# Mutating a minibinder against a bacterial CoA-binding protein

The target is a bacterial CoA-binding protein, or possibly one domain of it.

Target sequence: MEVVAVIGASSDTNRYSYKAMEMLEEYGHTPVPVHPREEVVRGVKVTHNLGDLAGQKIDTVTVYVNPAISDKYEKDLIAVNPKRVIFNPGAENPRLEAALAKNGIQVENACTLVLLRTNQF

Starting binder sequence: MSKRERLRAALRRMVAAETFMEVVDIAGDAIEEVGVSAAQLLEVLEEEVPAQYGGDDNLNQDMRDFLKGLRNGVAANQ

Folding the sequences together gives this model.
């Protein structure tokens, strides 16, 4: 069981970040939705500022936002210091991935939903 | 029927699926019911997709997205 921050978590049920929230719950993990404007996703209060999670034990961060957005999270990701960060399809950010790896954070380009359903998470 | 034949049948259902989530669910069910790992599933799909469909380019987007995810997951767990 992990505590998983979901960057780009959405209340739109058609979004993969919403489905990720749902599947993480189903698989016994604790999802923490992160979005600048959403208030609640799947009954969980949204964290608007990723840096507010610093000092909490976050095992994994899964990223569903494009590089232009994820570039802005670099300092906060380093401060949160998760064991790993997963960049989902379309979210790949080689510069950010390199920066995180330099700070001892494991980085992975993978689909969180596929990892969960195929017992690879 | 054999594990390979059961996985081949699952592949046909995955290709016929209407949504990405349906593809993912069929694959997960196959892993559980047939008793294979993600790597074993991938090994069969890498052989069967070219054989049955001519390659990834002849698959719909949901199936291509799924295979990319499965490959990346297996590679990350090496």

All structures and binding outcomes described here are computational predictions, not measurements.

1. The interaction made by the binder's Glu32→Phe mutant is predicted to lose strength against the starting design. Glu32, on the binder's second helix, forms a salt bridge with the target's Arg117. Phenylalanine has no charge to offer the arginine and finds no lasting contact of its own, and the bridge from the binder's Asp29 to Arg117 disappears too. Losing both charge pairs probably accounts for the result, and the starting design remains the running best.

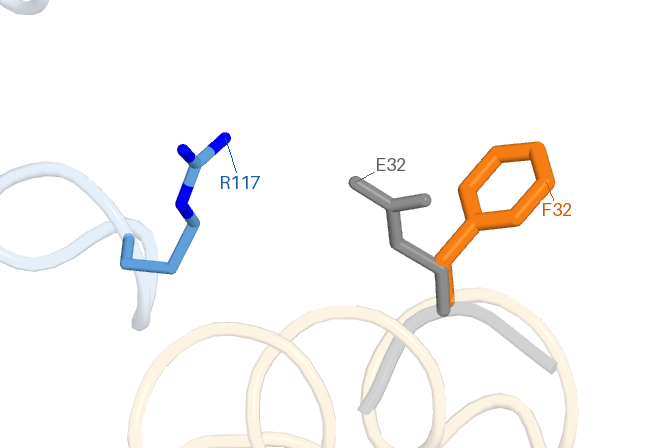
Glu32→Phe beside the target's Arg117, with the old side chain in gray, the new one in orange and target residues in blue. Only one of the repeated predictions is pictured each time, with dashes for its possible hydrogen bonds; the text goes by what most predictions agree on, which may be fewer bonds.

2. In our computational screen, Asp25→Asn is predicted to strengthen binding. The binder's Asp25, also on helix 2, is a third acid paired with the target's Arg117. Asparagine has nearly the same shape but is neutral, and it replaces the salt bridge with a hydrogen bond. One possible reading is that three acids around one arginine are more than it can satisfy, so removing this charge eases repulsion while preserving a polar contact. The mutant becomes the running best.

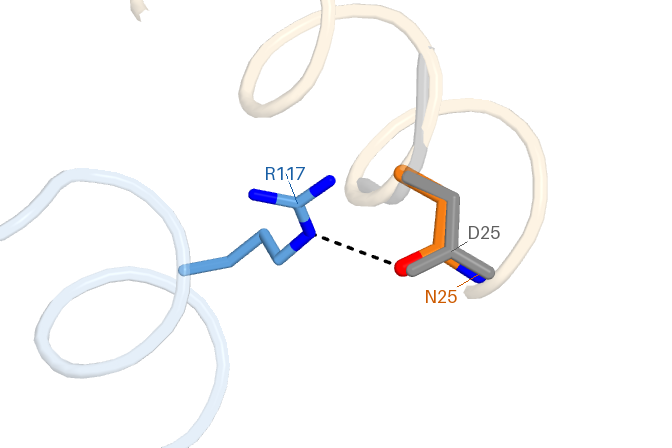
Asp25→Asn and the target's Arg117.

3. When Leu70→Phe is introduced into the running best, predicted binding to the target is weakened. Leu70, on the binder's fourth helix, rests against the target's Thr118. The phenylalanine ring reaches both Thr118 and the target's Val114, and the binder's Val24 now meets Val114 as well. More contact does not guarantee a better fit, and a flat, rigid ring may suit this space less well than leucine does. Leu70 stays.

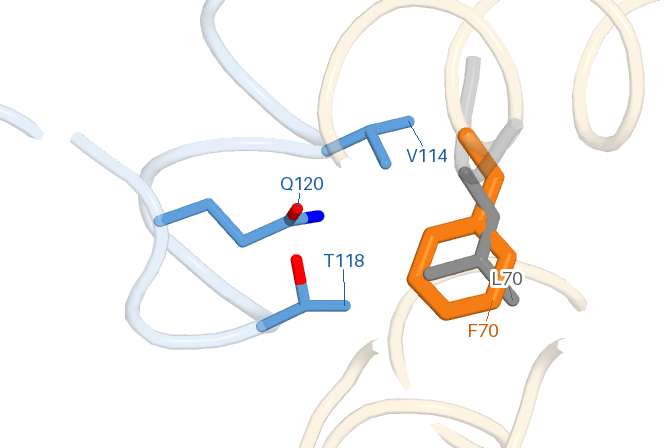
Leu70→Phe with the target's Val114, Thr118 and Gln120.

4. After Asn72→Thr, the binder is expected to bind more loosely. Asn72, on binder helix 4, hydrogen-bonds to the backbone of Asn109 in a target strand. Threonine lies against the target's Ala110 but does not make that bond, probably because its hydroxyl cannot reach as far as an amide. A new contact between the binder's Phe66 and the target's Thr118 does not compensate, and the mutation is dropped.

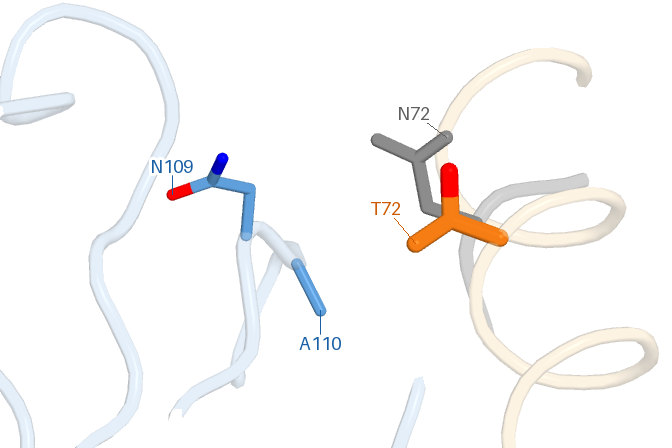
Asn72→Thr next to the target's Asn109 and Ala110.

5. Mutant Met21→Tyr, assessed against the target, shows a large loss in predicted affinity. Met21, on binder helix 2, sits against the target's Lys19 and Leu113. Tyrosine keeps both and adds the target's Tyr16, while the binder's Phe20 and Val24 gain hydrophobic contacts nearby. On helix 4, however, Asn72 loses its hydrogen bond and Ala76 parts from the target's Glu108. The bulky ring may shift the whole binder, tightening one side of the interface at the other's expense. Met21 is retained.

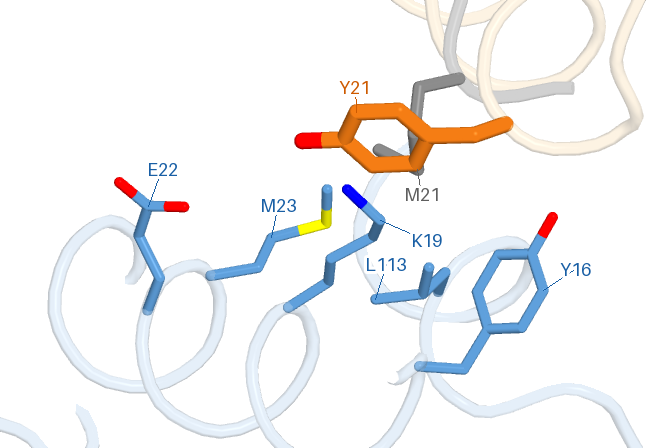
Met21→Tyr among the target's Tyr16, Lys19, Glu22, Met23 and Leu113.

6. The interaction made by the Asn77→Met mutant is computed to be much weaker than that of the running best. Asn77, at the end of binder helix 4, only grazes Gln120 in a target loop, whereas methionine settles against it. No other contact is gained or lost, so the contacts leave this large drop unexplained. The running best is unchanged.

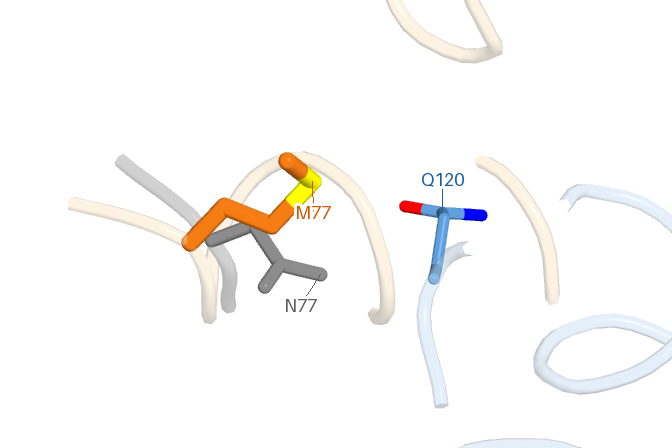
Asn77→Met near the target's Gln120.

7. In our screen, Leu70→Ala is predicted to weaken binding sharply. Alanine gives up leucine's contact with the target's Thr118 and merely brushes Val114 and Gln120. The binder's Asn72 draws closer to the target's Asn109 and Ala110, but this is not enough. Cutting leucine back to a methyl group probably leaves a gap, and together with the phenylalanine result this suggests a site that is particular about size and shape. The mutation is discarded.

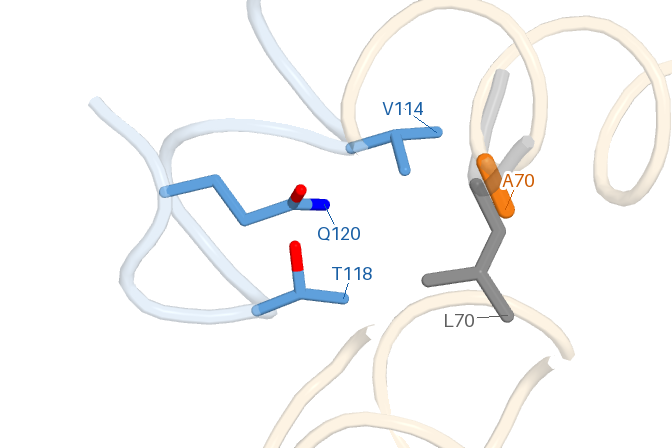
Leu70→Ala with the target's Val114, Thr118 and Gln120.

8. When Phe66→Tyr is introduced into the running best, modelled binding is greatly weakened. Either ring at this position on binder helix 4 leans on the target's Val114, and the mutant even gains a contact between the binder's Met21 and the target's Tyr16. The contacts therefore do not explain the loss. Tyrosine adds only a hydroxyl, which could be costly if it is buried without a hydrogen-bonding partner. Phe66 stays.

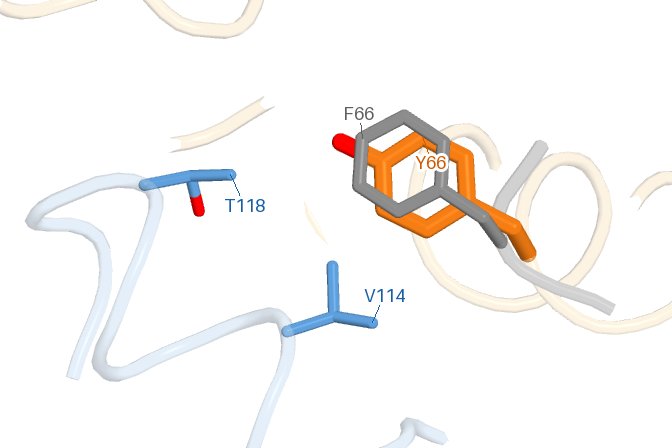
Phe66→Tyr beside the target's Val114 and Thr118.

9. After Ala76→Leu, the binder is expected to bind much more tightly. Position 76, late in binder helix 4, touches Glu108 on the target's strand both before and after the mutation. Glutamate has a nonpolar stem beneath its charged tip, and leucine plausibly covers more of it than alanine can. The gain comes even though the binder's Asn72 loses its hydrogen bond to the target's Asn109 backbone. This mutant, which also carries Asn25, becomes the running best.

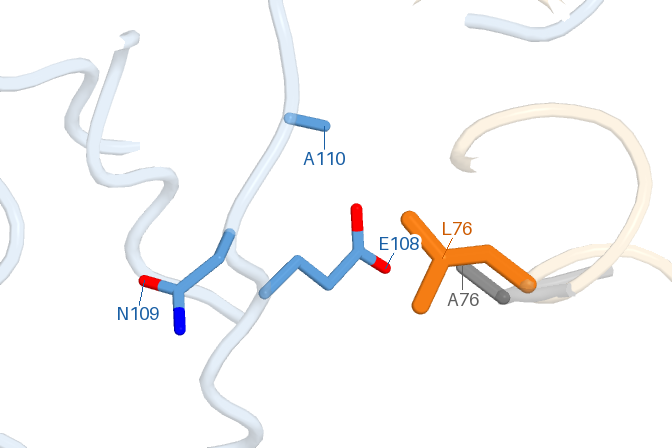
Ala76→Leu with the target's Glu108, Asn109 and Ala110.

10. Mutant Phe20→Glu shows a steep fall in predicted affinity. Phe20, on binder helix 2, nestles against the target's Tyr16 and Cys111. With glutamate there, the binder can no longer be placed reliably on the target, so there are no new contacts to interpret. The swap removes a large aromatic surface and brings a charge to a largely nonpolar patch, and either change could be responsible. Phe20 is kept.

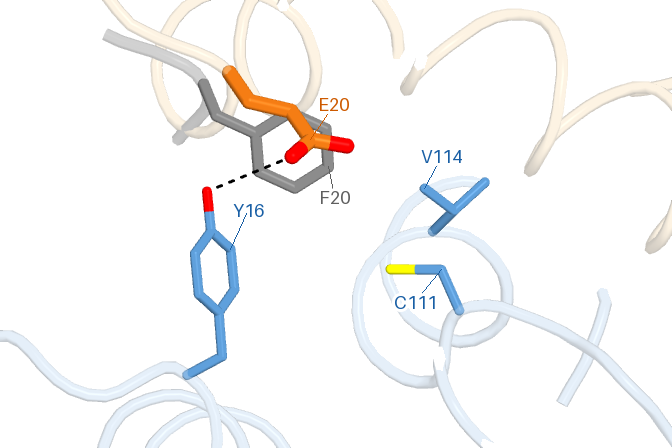
Phe20→Glu with the target's Tyr16, Cys111 and Val114.

11. The interaction made by the Asp29→Glu mutant is predicted to keep about the strength of the running best. Asp29, on binder helix 2, forms a salt bridge with the target's Arg117, while the longer glutamate hardly makes contact with it. This particular bridge seems dispensable, perhaps because the binder's Asn25 and Glu32 still hold the arginine and the negative charge remains nearby. With nothing gained, Asp29 stays.

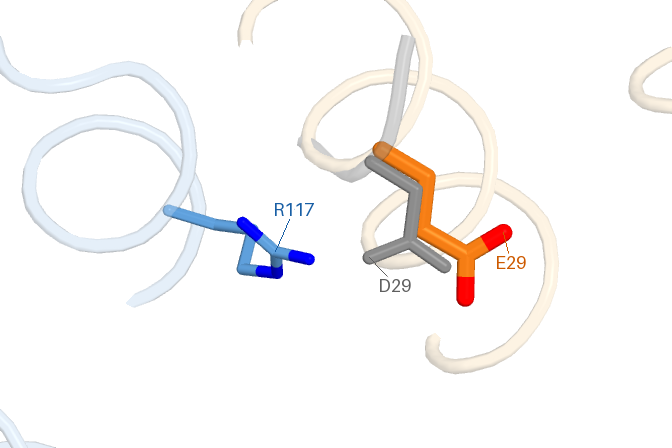
Asp29→Glu and the target's Arg117.

12. In our screen, Leu70→Ala, now made in the binder carrying Leu76, is predicted to weaken binding severely. As before, the contact with the target's Thr118 is lost, and alanine only skims Val114 and Gln120. The improvement at position 76 apparently cannot stand in for the bulk that leucine supplies here. The running best keeps Leu70.

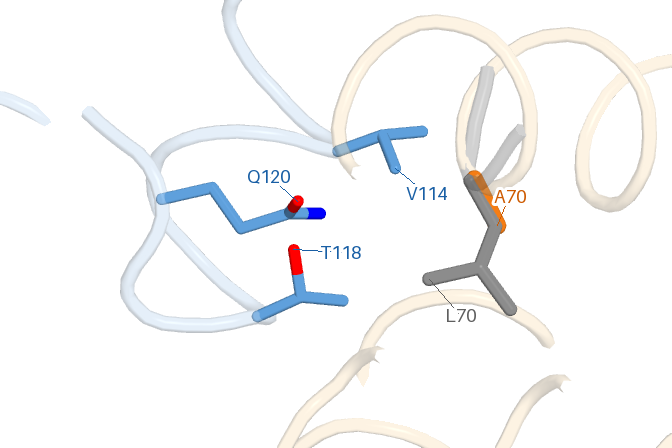
Leu70→Ala in the Leu76 binder, with the target's Val114, Thr118 and Gln120.

13. When Phe20→Met is introduced into the running best, predicted binding is greatly weakened. Methionine is hydrophobic and uncharged, yet it too leaves the binder without a dependable placement. Charge alone is therefore unlikely to explain the glutamate result. Both mutations remove the ring, which suggests that the target's Tyr16 and Cys111 call for a broad, rigid aromatic partner. The mutant is set aside.

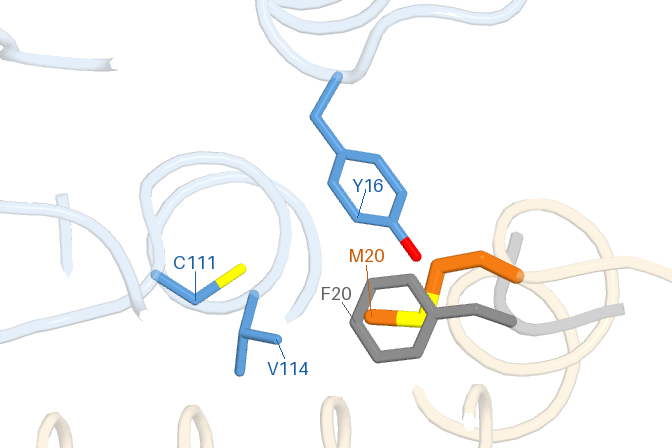
Phe20→Met with the target's Tyr16, Cys111 and Val114.

14. After Gly28→Ser, the binder is expected to bind far more loosely. Gly28, on binder helix 2, has only a glancing contact with the target's Arg117. Serine presses against the arginine and hydrogen-bonds to its backbone, but the salt bridges from the binder's Asp29 and Glu32 both vanish, as does the contact between the binder's Met21 and the target's Leu113. Glycine probably provides clearance that even a small side chain takes away. Gly28 is retained.

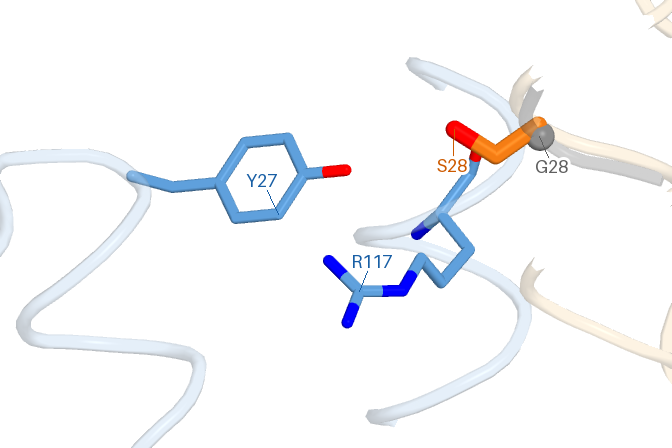
Gly28→Ser near the target's Tyr27 and Arg117.

15. Mutant Leu76→Lys shows a large loss in computed affinity. A lysine facing the target's Glu108 might seem a natural match, but it only lies alongside the glutamate and forms no salt bridge. A new backbone hydrogen bond from the binder's Gly28 to the target's Arg117 does not offset the loss. Comparing alanine, leucine and lysine suggests that this site rewards nonpolar bulk more than opposite charge. Leu76 stays.

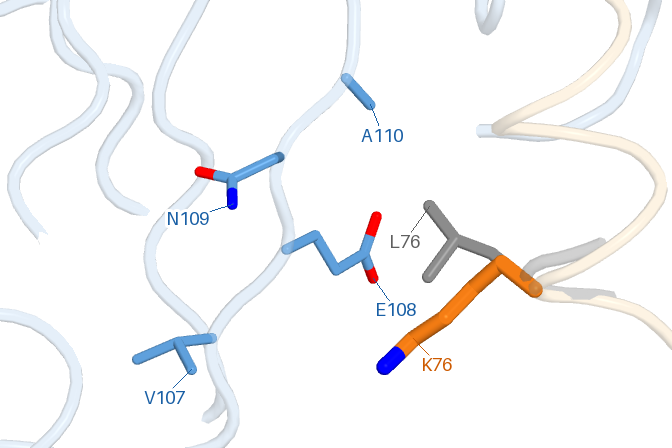
Leu76→Lys with the target's Val107, Glu108, Asn109 and Ala110.

16. The interaction made by the Ile31→Tyr mutant is predicted to lose a great deal of strength against the running best. Ile31, on binder helix 2, sits against the target's Thr118, the same residue that the binder's Leu70 touches. With tyrosine, no trustworthy arrangement of the complex emerges. The long ring and its hydroxyl may simply not fit where a compact aliphatic side chain does. The mutation is not carried forward.

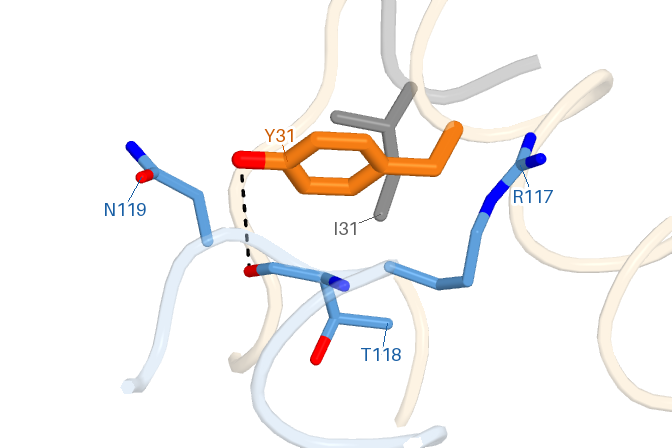
Ile31→Tyr beside the target's Arg117, Thr118 and Asn119.

17. In our screen, Leu70→Met is predicted to weaken binding. Like phenylalanine, methionine keeps the contact with the target's Thr118 and extends to Val114, and like phenylalanine it costs less than alanine does. Hydrophobic bulk thus seems to supply part of what the site needs, with leucine's compact, branched shape supplying the rest. The running best is unchanged.

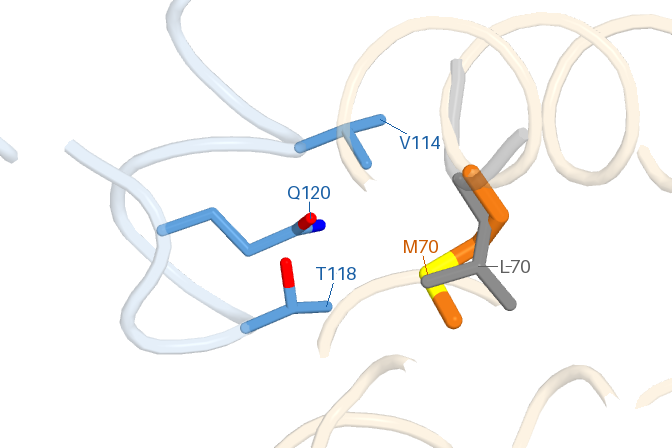
Leu70→Met with the target's Val114, Thr118 and Gln120.

18. When Asn72→Gln is introduced into the running best, predicted binding is improved. Since Leu76 arrived, the binder's Asn72 has had only faint contact with the target's Asn109. Glutamine restores the hydrogen bond to that residue's backbone and also rests against the target's Ala110, while the binder's Gly28 gains a backbone hydrogen bond to the target's Arg117. The extra methylene probably gives the amide the reach it now needs, consistent with the shorter threonine missing this bond earlier. The mutant becomes the running best.

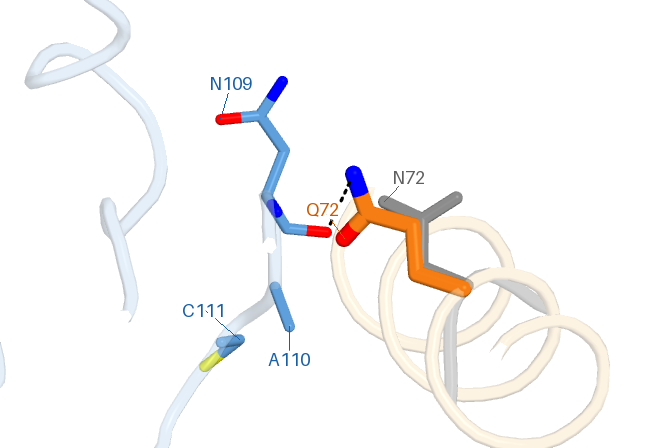
Asn72→Gln with the target's Asn109, Ala110 and Cys111.

The best design overall is Asp25→Asn/Asn72→Gln/Ala76→Leu. It is predicted to bind far better than the starting design, and its interface is modelled with confidence.

Final binder sequence: MSKRERLRAALRRMVAAETFMEVVNIAGDAIEEVGVSAAQLLEVLEEEVPAQYGGDDNLNQDMRDFLKGLRQGVALNQ

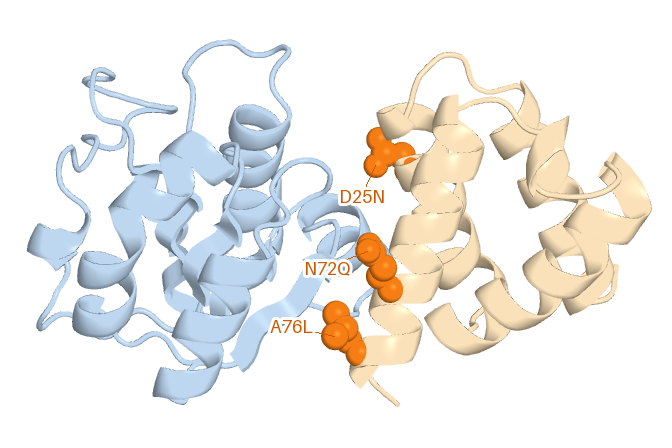
The whole final complex, with the target in pale blue, the binder in pale orange and the side chains that differ from the start as orange spheres.

For this target, the predictions favor a closely fitted hydrophobic surface built from binder helices 2 and 4. It needs phenylalanine at position 20 against the target's Tyr16 and Cys111, and flexible methionine at 21 against Tyr16, Lys19 and Leu113. Around the target's Val114 and Thr118, the preferred binder residues are Phe66 and the branched aliphatic pair Ile31 and Leu70.

At the target's Arg117, the predictions favor a neutral amide at binder position 25, glycine at 28 for clearance and an acid at 32, with either acid tolerated at 29. Along the target's strand, they favor leucine at 76 against Glu108, paired with glutamine at 72 to reach the Asn109 backbone. The binder's Val24 also contacts Arg117, and its Ala38 and Val74 contact the target's Gln120, but these positions are untested.

The changes to avoid, on these predictions, are removing the ring at 20, placing tyrosine at 21, 31 or 66, crowding position 28, losing the acid at 32, shrinking or reshaping Leu70, shortening 72 to threonine, and putting lysine at 76 or methionine at 77. Several of these add contacts and still weaken predicted binding, so a new contact is best judged by how well it fits and by what it disturbs elsewhere.